# Nanobody design against UPF0237 protein DEQ85_05000

The target is UPF0237 protein DEQ85_05000 from Bacillota, or possibly one domain of it.

Target sequence: MKAIVTIVGKDQVGIIANVCSQLAACNINILEISQKIMDGFFTMMLVTDLSGCKQPLDEVSELLKTCAEGKTLSIRIQREDMFDAMYKL

Starting nanobody, numbered sequentially along the chain: QVQLQESGGGLVQAGGSLRLSCAASGISISRYALAWYRQTPGKQRERIAIILRSGFAIYVDSVKGRFTISRDDAKNTMYLQMNSLIPEDTAVYYCNLISYRDDDYEAFWGRGTQVTVSS

In silico complex, binder last:
Amino acid sequence: MKAIVTIVGKDQVGIIANVCSQLAACNINILEISQKIMDGFFTMMLVTDLSGCKQPLDEVSELLKTCAEGKTLSIRIQREDMFDAMYKL
Amino acid sequence: QVQLQESGGGLVQAGGSLRLSCAASGISISRYALAWYRQTPGKQRERIAIILRSGFAIYVDSVKGRFTISRDDAKNTMYLQMNSLIPEDTAVYYCNLISYRDDDYEAFWGRGTQVTVSS
Repeated sequence: MKAIVTIVGKDQVGIIANVCSQLAACNINILEISQKIMDGFFTMMLVTDLSGCKQPLDEVSELLKTCAEGKTLSIRIQREDMFDAMYKL
Repeated sequence: QVQLQESGGGLVQAGGSLRLSCAASGISISRYALAWYRQTPGKQRERIAIILRSGFAIYVDSVKGRFTISRDDAKNTMYLQMNSLIPEDTAVYYCNLISYRDDDYEAFWGRGTQVTVSS
């Protein structure tokens, strides 16, 4: 099962390391990383594997958002298979 | 009115134990992730433990294996059991309730309780 983590905002020291540490604490493996700079903002996408994660996705989402507390950042996680399942029905 | 009250702090000798409590009123903790932070003078407040609504707990390396965060949603109280204390654990400890649902950020803070570990 895969999910996409999207981080958008101003570059902040330590934000990537913090997000990766929280993913590791939830036993979520990072499969792919991409980053772009757009008009002074960065966008980072992490393709992740949730097969080892026991926490519900809403709790993972909440945990990741704590990394953005007080910062100009948006952090989102969305299951990739939810999109595919909707289209097959 | 939401209020968080820490208790259980104080002076303890190195190697000793303390149990911190954080009692909430005016709000149900069951809908929140719960955290303990600590702050030493001249440094930024550091989150040392967080426990999710499911009961899953995460710790920073410096306290892992010595501290245990817990929640009792029926008593509207969270705890931090602190074992094998060392002088480096001396700080003001704050409890914190956090919610990030649908990008609605809510946070509530206690007033802090002093923990002092003497050698």

Every structure and binding outcome here is a computed prediction, and nothing has been measured.

## CDR2 and CDR3

The first mutant puts tyrosine in place of the nanobody's Leu52 and Arg101, and phenylalanine in place of Tyr105. It is predicted to impair binding severely relative to the starting design, the initial reference. Originally, Leu52 lies against the target's Glu59, Arg101 grazes Glu62 and Tyr105 hydrogen-bonds to Glu69. The mutant cannot be placed reliably, so crowding at 52 and the missing hydroxyl at 105 are only possible causes.

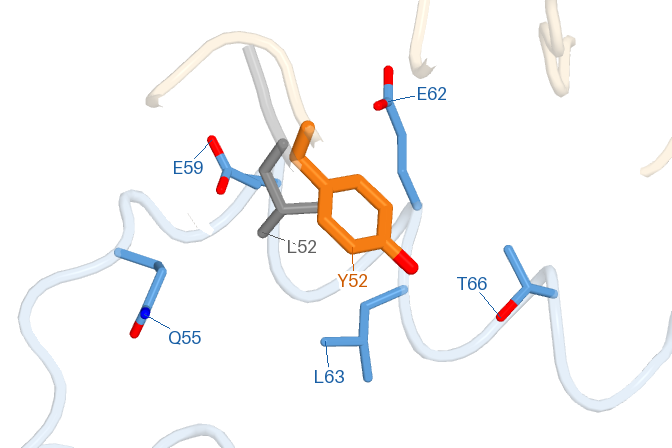
Tyrosine in place of Leu52 near Glu59, Glu62 and Leu63, with the old side chain gray, the new one orange and target residues blue. Each close-up shows one of several predicted models, with close polar atoms joined by dashes; the text counts only contacts that most of the models share.

Valine in place of Phe56, with histidine in place of Ile98, is expected to hurt. In the reference, Phe56 rests on the target's Gln55, and Ile98 brushes Glu62 and Thr66. Valine shortens one side chain and histidine makes the other polar, but the mutant's position is too uncertain to show which matters.

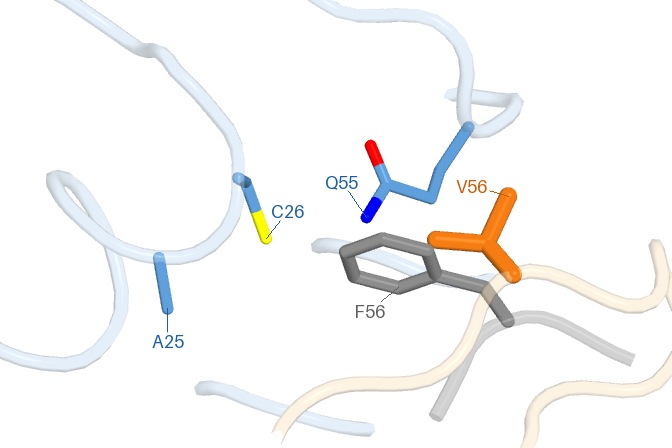
Valine in place of Phe56, with the target's Ala25, Cys26 and Gln55.

With proline in place of Ser54, tyrosine in place of Phe56 and asparagine in place of Arg101, the complex is predicted to be greatly destabilized. Ser54 hydrogen-bonds to the target's Glu59 through both backbone and side chain. Proline has neither an amide hydrogen nor a hydroxyl, which makes it a plausible cause, though no dependable model of the complex emerges.

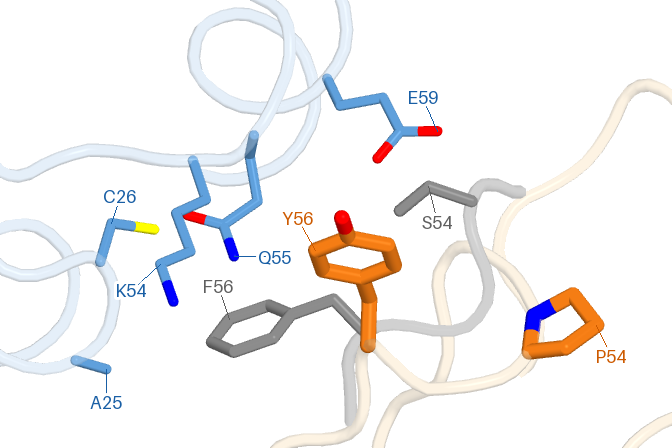
Proline in place of Ser54 and tyrosine in place of Phe56, laid onto the earlier design's pose near the target's Gln55 and Glu59.

Leucine in place of Phe56 and phenylalanine in place of Arg101 leave predicted binding about the same. Leu56 keeps the contact with the target's Gln55 and adds Cys26, while Phe101, like the arginine, only skims Glu62. The binder's Leu52 also reaches Leu63, and its Arg53 gains a salt bridge to Glu59. These additions bring no net benefit, and the reference stands.

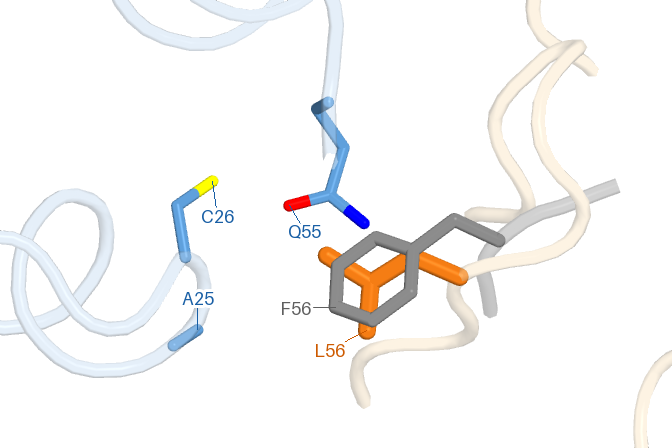
Leucine in place of Phe56, beside the target's Ala25, Cys26 and Gln55.

Pairing leucine in place of Phe56 with glycine in place of Asp102 is predicted to improve binding. The new contacts of Leu56, Leu52 and Arg53 recur. Asp102 had no lasting contact, whereas Gly102 makes a backbone hydrogen bond to the target's Lys65, perhaps because glycine lets CDR3 bend more freely. That bond may explain the gain, although the previous mutant also differs at 101. Both mutations enter the reference.

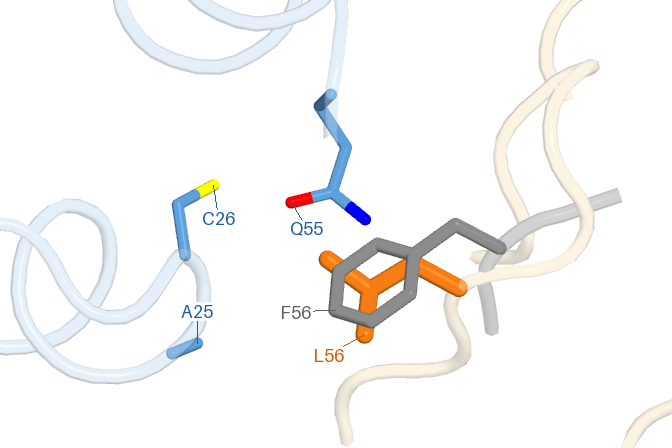
Leucine in place of Phe56, with the target's Ala25, Cys26 and Gln55.

Phenylalanine in place of Arg53, together with leucine in place of Ile98, is predicted to weaken binding sharply. Arg53 forms salt bridges with the target's Asp58 and Glu59 in this reference, while Ile98 is marginal. The mutant has no trustworthy placement, but an uncharged ring cannot pair with those carboxylates, so position 53 is the likelier cause.

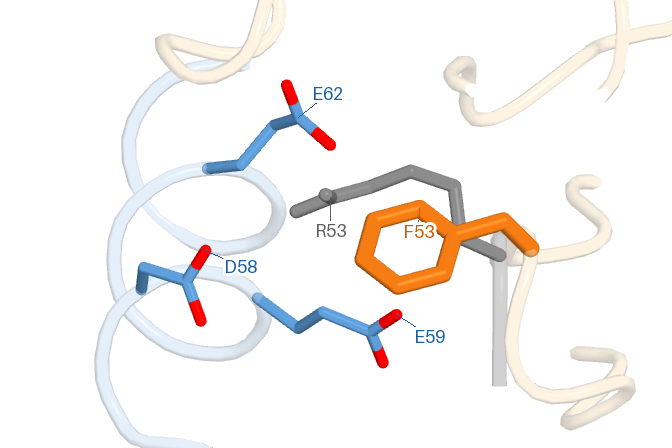
Phenylalanine in place of Arg53, laid onto the earlier design's pose near the target's Asp58, Glu59 and Glu62.

## Around the target's Glu62

In CDR1, methionine in place of Ala33 and alanine in place of Leu34 are predicted to boost binding. Ala33 hardly reaches the target's Glu62, but the longer methionine lies against it, plausibly filling a gap beside the helix. Position 34 has no steady target contact before or after, so any contribution is probably indirect. This mutant becomes the reference.

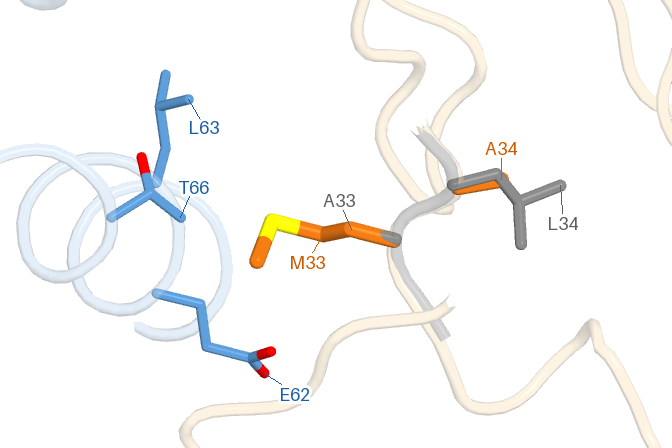
Methionine in place of Ala33 and alanine in place of Leu34, with the target's Glu62, Leu63 and Thr66.

Alanine in place of Ser99 and leucine in place of Arg101 make little difference to predicted binding. Position 99 still just brushes the target's Glu62, and Leu101 gives up the arginine's faint contact with it. Neither original side chain seems to contribute much, even though Arg101 is a positive charge near an acid. The reference is unchanged.

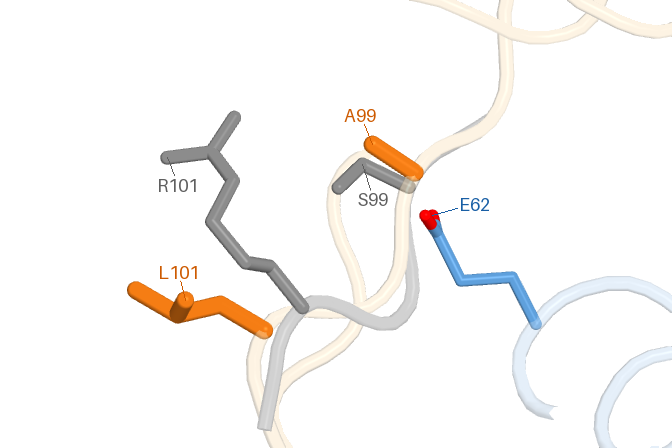
Alanine in place of Ser99 and leucine in place of Arg101, near the target's Glu62.

## The CDR2 face and its CDR3 neighbors

Histidine in place of Arg53, combined with tyrosine in place of Ile58, is predicted to diminish binding greatly. Arg53, which now bridges the target's Asp58 and Glu62 and makes a backbone hydrogen bond to Glu59, gives way to a residue that only grazes Glu59 and Glu62. Tyr58 retains the isoleucine's contacts with Ala25 and Leu63. The loss therefore probably comes from histidine being shorter and mostly uncharged, though the tyrosine's bulk may add to it.

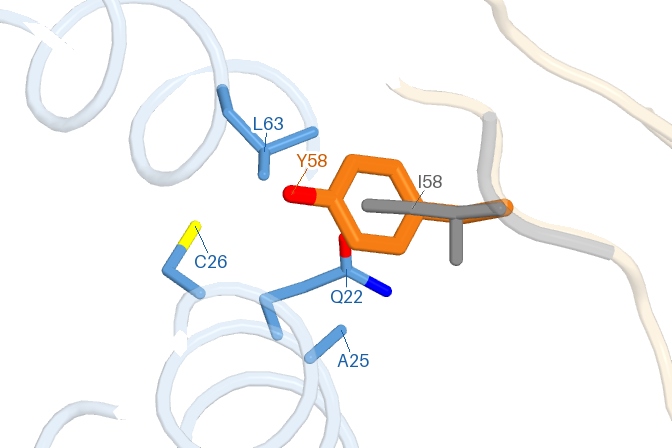
Tyrosine in place of Ile58, among the target's Gln22, Ala25, Cys26 and Leu63.

A mutant with tyrosine in place of both Leu52 and Ile98 is expected to hurt badly. Leu52 sits against the target's Glu59 and Leu63, while Ile98 lightly touches Glu62. As with the earlier mutant carrying Tyr52, no reliable complex is modelled. The repeat suggests limited room at 52, although tyrosine is never tried there alone.

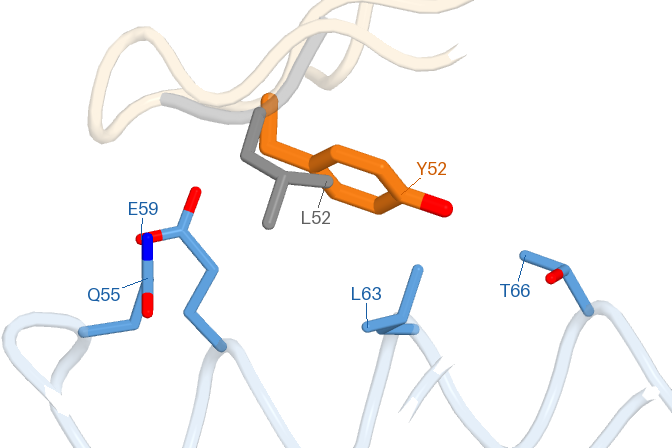
Tyrosine in place of Leu52, with the target's Gln55, Glu59, Leu63 and Thr66.

Phenylalanine in place of Leu52, methionine in place of Ile58 and histidine in place of Tyr100 are together predicted to destabilize the complex markedly. Each keeps its predecessor's contacts and adds to them: Phe52 reaches the target's Gln55, Met58 reaches Cys26, and His100 hydrogen-bonds to Glu69. Elsewhere, however, the binder's Ile50 loses Leu63, Leu56 shifts from Cys26 to Lys54, and Arg53 loses its backbone bond to Glu59. The changes at 52 and 58 may be pushing CDR2 out of position.

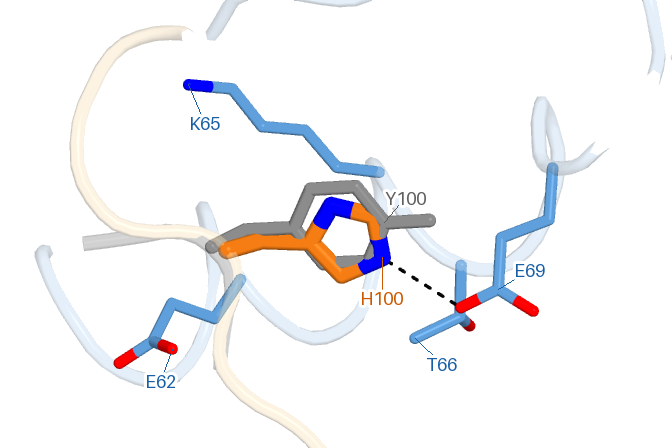
Histidine in place of Tyr100, with the target's Glu62, Lys65, Thr66 and Glu69.

Predicted binding holds roughly steady with lysine in place of Arg53 and proline in place of Asp103. Lys53 keeps the salt bridge to the target's Glu62 and lies against Glu59, though the Asp58 bridge and the backbone bond are gone. Pro103 drops what had become a faint contact with Lys65. Set beside the phenylalanine and histidine mutants, this suggests that a long, positive side chain is what matters at 53. Neither mutation is carried forward.

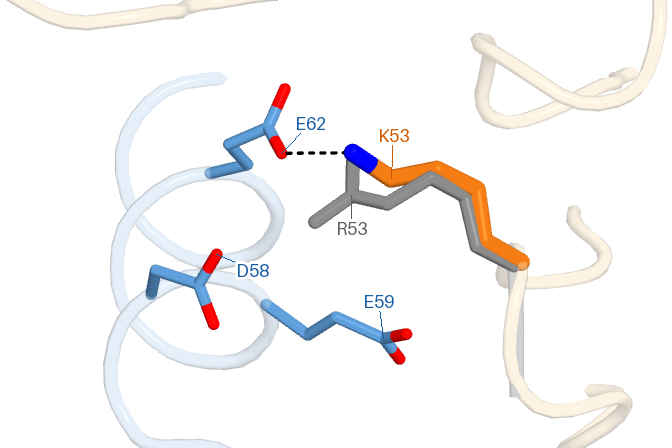
Lysine in place of Arg53, facing the target's Asp58, Glu59 and Glu62.

Isoleucine in place of Leu56, with phenylalanine in place of Tyr100, is predicted to impair binding heavily. Phe100 preserves the tyrosine's backbone bond to the target's Glu62 and its packing against Glu62, Lys65 and Thr66. Ile56, however, trades Cys26 for Lys54, while the binder's Leu52 loses Leu63 and Arg53 its backbone bond to Glu59. Isoleucine branches closer to the backbone than leucine, which may unsettle CDR2.

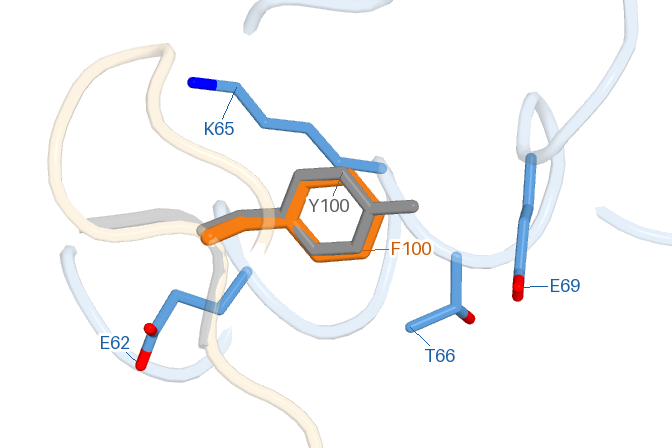
Phenylalanine in place of Tyr100, with the target's Glu62, Lys65, Thr66 and Glu69.

Asparagine in place of Met33 and methionine in place of Leu56 are predicted to weaken binding substantially. Asn33 swaps packing against the target's Glu62 for a hydrogen bond, and Met56 adds Ala25 to the contacts with Cys26 and Gln55. Yet Leu52 again leaves Leu63, and Arg53 again loses its backbone bond. The new contacts apparently fail to compensate, and the blame cannot be assigned to either mutation.

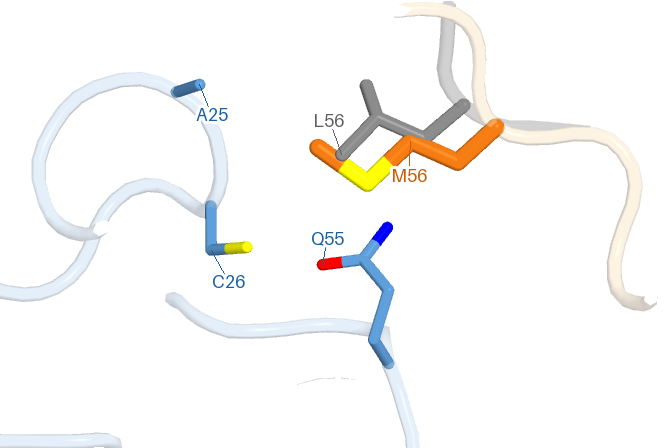
Methionine in place of Leu56, beside the target's Ala25, Cys26 and Gln55.

With asparagine in place of Ser54 and valine in place of Ile58, binding is predicted to diminish. Asn54 bonds to the target's Gln55 and gives up serine's hydrogen bonds to Glu59, while the shorter Val58 keeps Ala25 but misses Leu63. The binder's Arg53 also loses its Asp58 bridge and backbone bond. A new salt bridge from Arg101 to Glu59 seems too little to offset this.

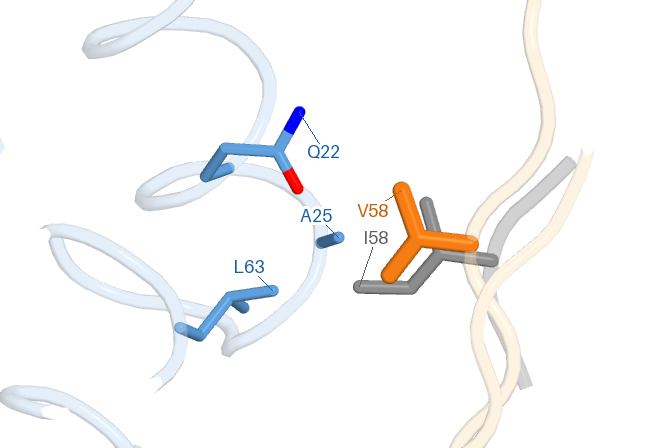
Valine in place of Ile58, with the target's Gln22, Ala25 and Leu63.

Aspartate in place of both Ser54 and Ser99 is expected to hurt. Asp54 also exchanges the Glu59 bonds for one to the target's Gln55, and now sets a negative charge beside Glu59. Asp99 puts another beside Glu62, which serine only brushed. Arg101 gains a backbone bond to Glu62, but Arg53 loses Asp58. Repulsion from the acidic helix is a reasonable explanation.

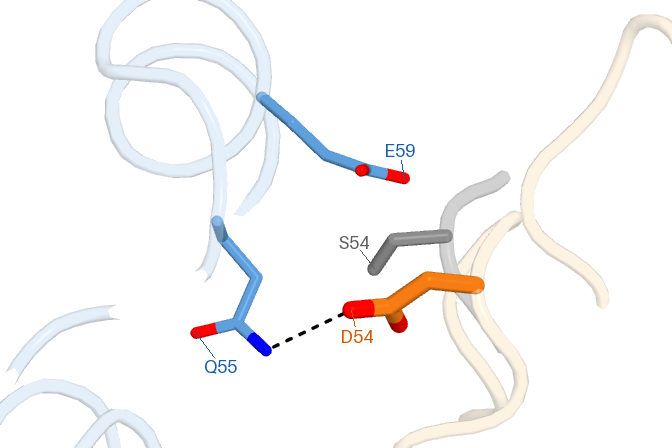
Aspartate in place of Ser54, near the target's Gln55 and Glu59.

## Positions facing the target's Glu69 and Glu59

Valine in place of Ile98, histidine in place of Tyr100 and glutamate in place of Tyr105 are predicted to strengthen binding. His100 keeps the tyrosine's contacts and adds packing and a hydrogen bond with the target's Glu69. It did the same in an earlier, much poorer mutant, which points to the CDR2 mutations as the problem there. Val98 shifts its light touch from Glu62 to Thr66 and Glu69. Glu105 replaces a faint contact with a like charge near Glu69, so the contacts do not explain any benefit from it. His100 is the likeliest contributor, and all three mutations join the reference.

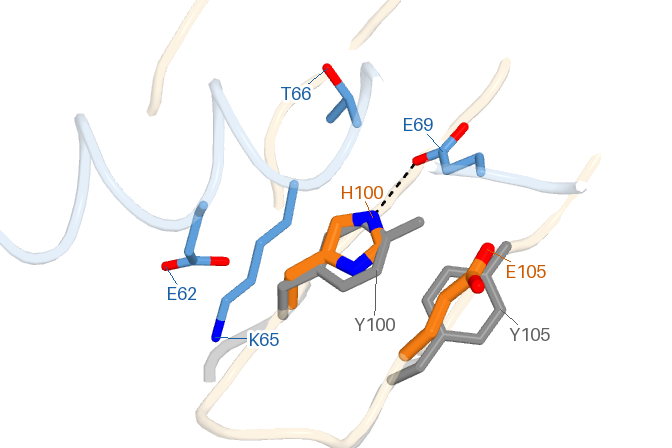
Histidine in place of Tyr100 and glutamate in place of Tyr105, with the target's Glu62, Lys65, Thr66 and Glu69.

Lysine in place of Ser54, with histidine in place of Val98, is predicted to destabilize the complex severely. Lys54 keeps the backbone bond to the target's Glu59 and lies against it, but loses the side-chain bond and forms no salt bridge. His98 bonds to and rests on Glu69, while His100 loses its packing there. The histidines may compete for space, and the missing serine hydroxyl may matter too.

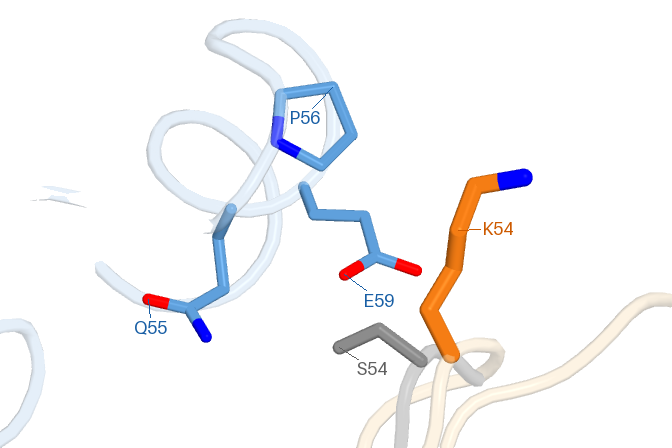
Lysine in place of Ser54, with the target's Gln55, Pro56 and Glu59.

## The resulting design

The best design carries Met33, Ala34, Leu56, Val98, His100, Gly102 and Glu105. It is predicted to improve binding greatly over the start, with moderate confidence in the modelled interface.

Final sequence: QVQLQESGGGLVQAGGSLRLSCAASGISISRYMAAWYRQTPGKQRERIAIILRSGLAIYVDSVKGRFTISRDDAKNTMYLQMNSLIPEDTAVYYCNLVSHRGDDEEAFWGRGTQVTVSS

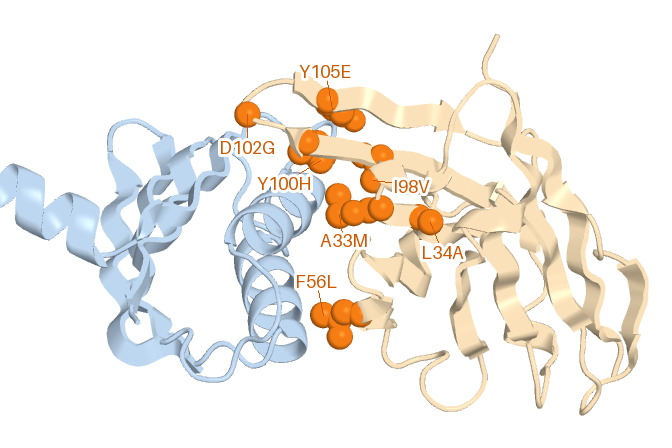
The whole final complex, with the target pale blue, the binder pale orange and side chains that differ from the start as orange spheres.

## What this target wants from a binder

The predictions favor a binder that complements the acidic helix running from the target's Asp58 to Thr66. Binder position 53 needs a long, positive side chain, arginine or lysine, and position 54 does best with serine bonding to Glu59. Framework Arg47, never varied, hydrogen-bonds to Thr66.

Aliphatic side chains suit the patch formed by the target's Ala25, Cys26 and Leu63. The binder's Ile50, Leu52, Leu56 and Ile58 cover it, and Met33 lies against Glu62 and Leu63. In CDR3, the models favor histidine at 100 to reach Glu69, glycine at 102 for a backbone bond to Lys65, and valine or isoleucine at 98. Positions 101 and 103 appear tolerant.

The predictions argue against aromatic rings at 52, 53 and 98, replacements for Ser54, and acids facing Glu59 or Glu62. Added contacts seem to be of little use when CDR2 loses its hold on Glu59 and Leu63. Because every mutant combines mutations, these preferences for individual positions remain inferences.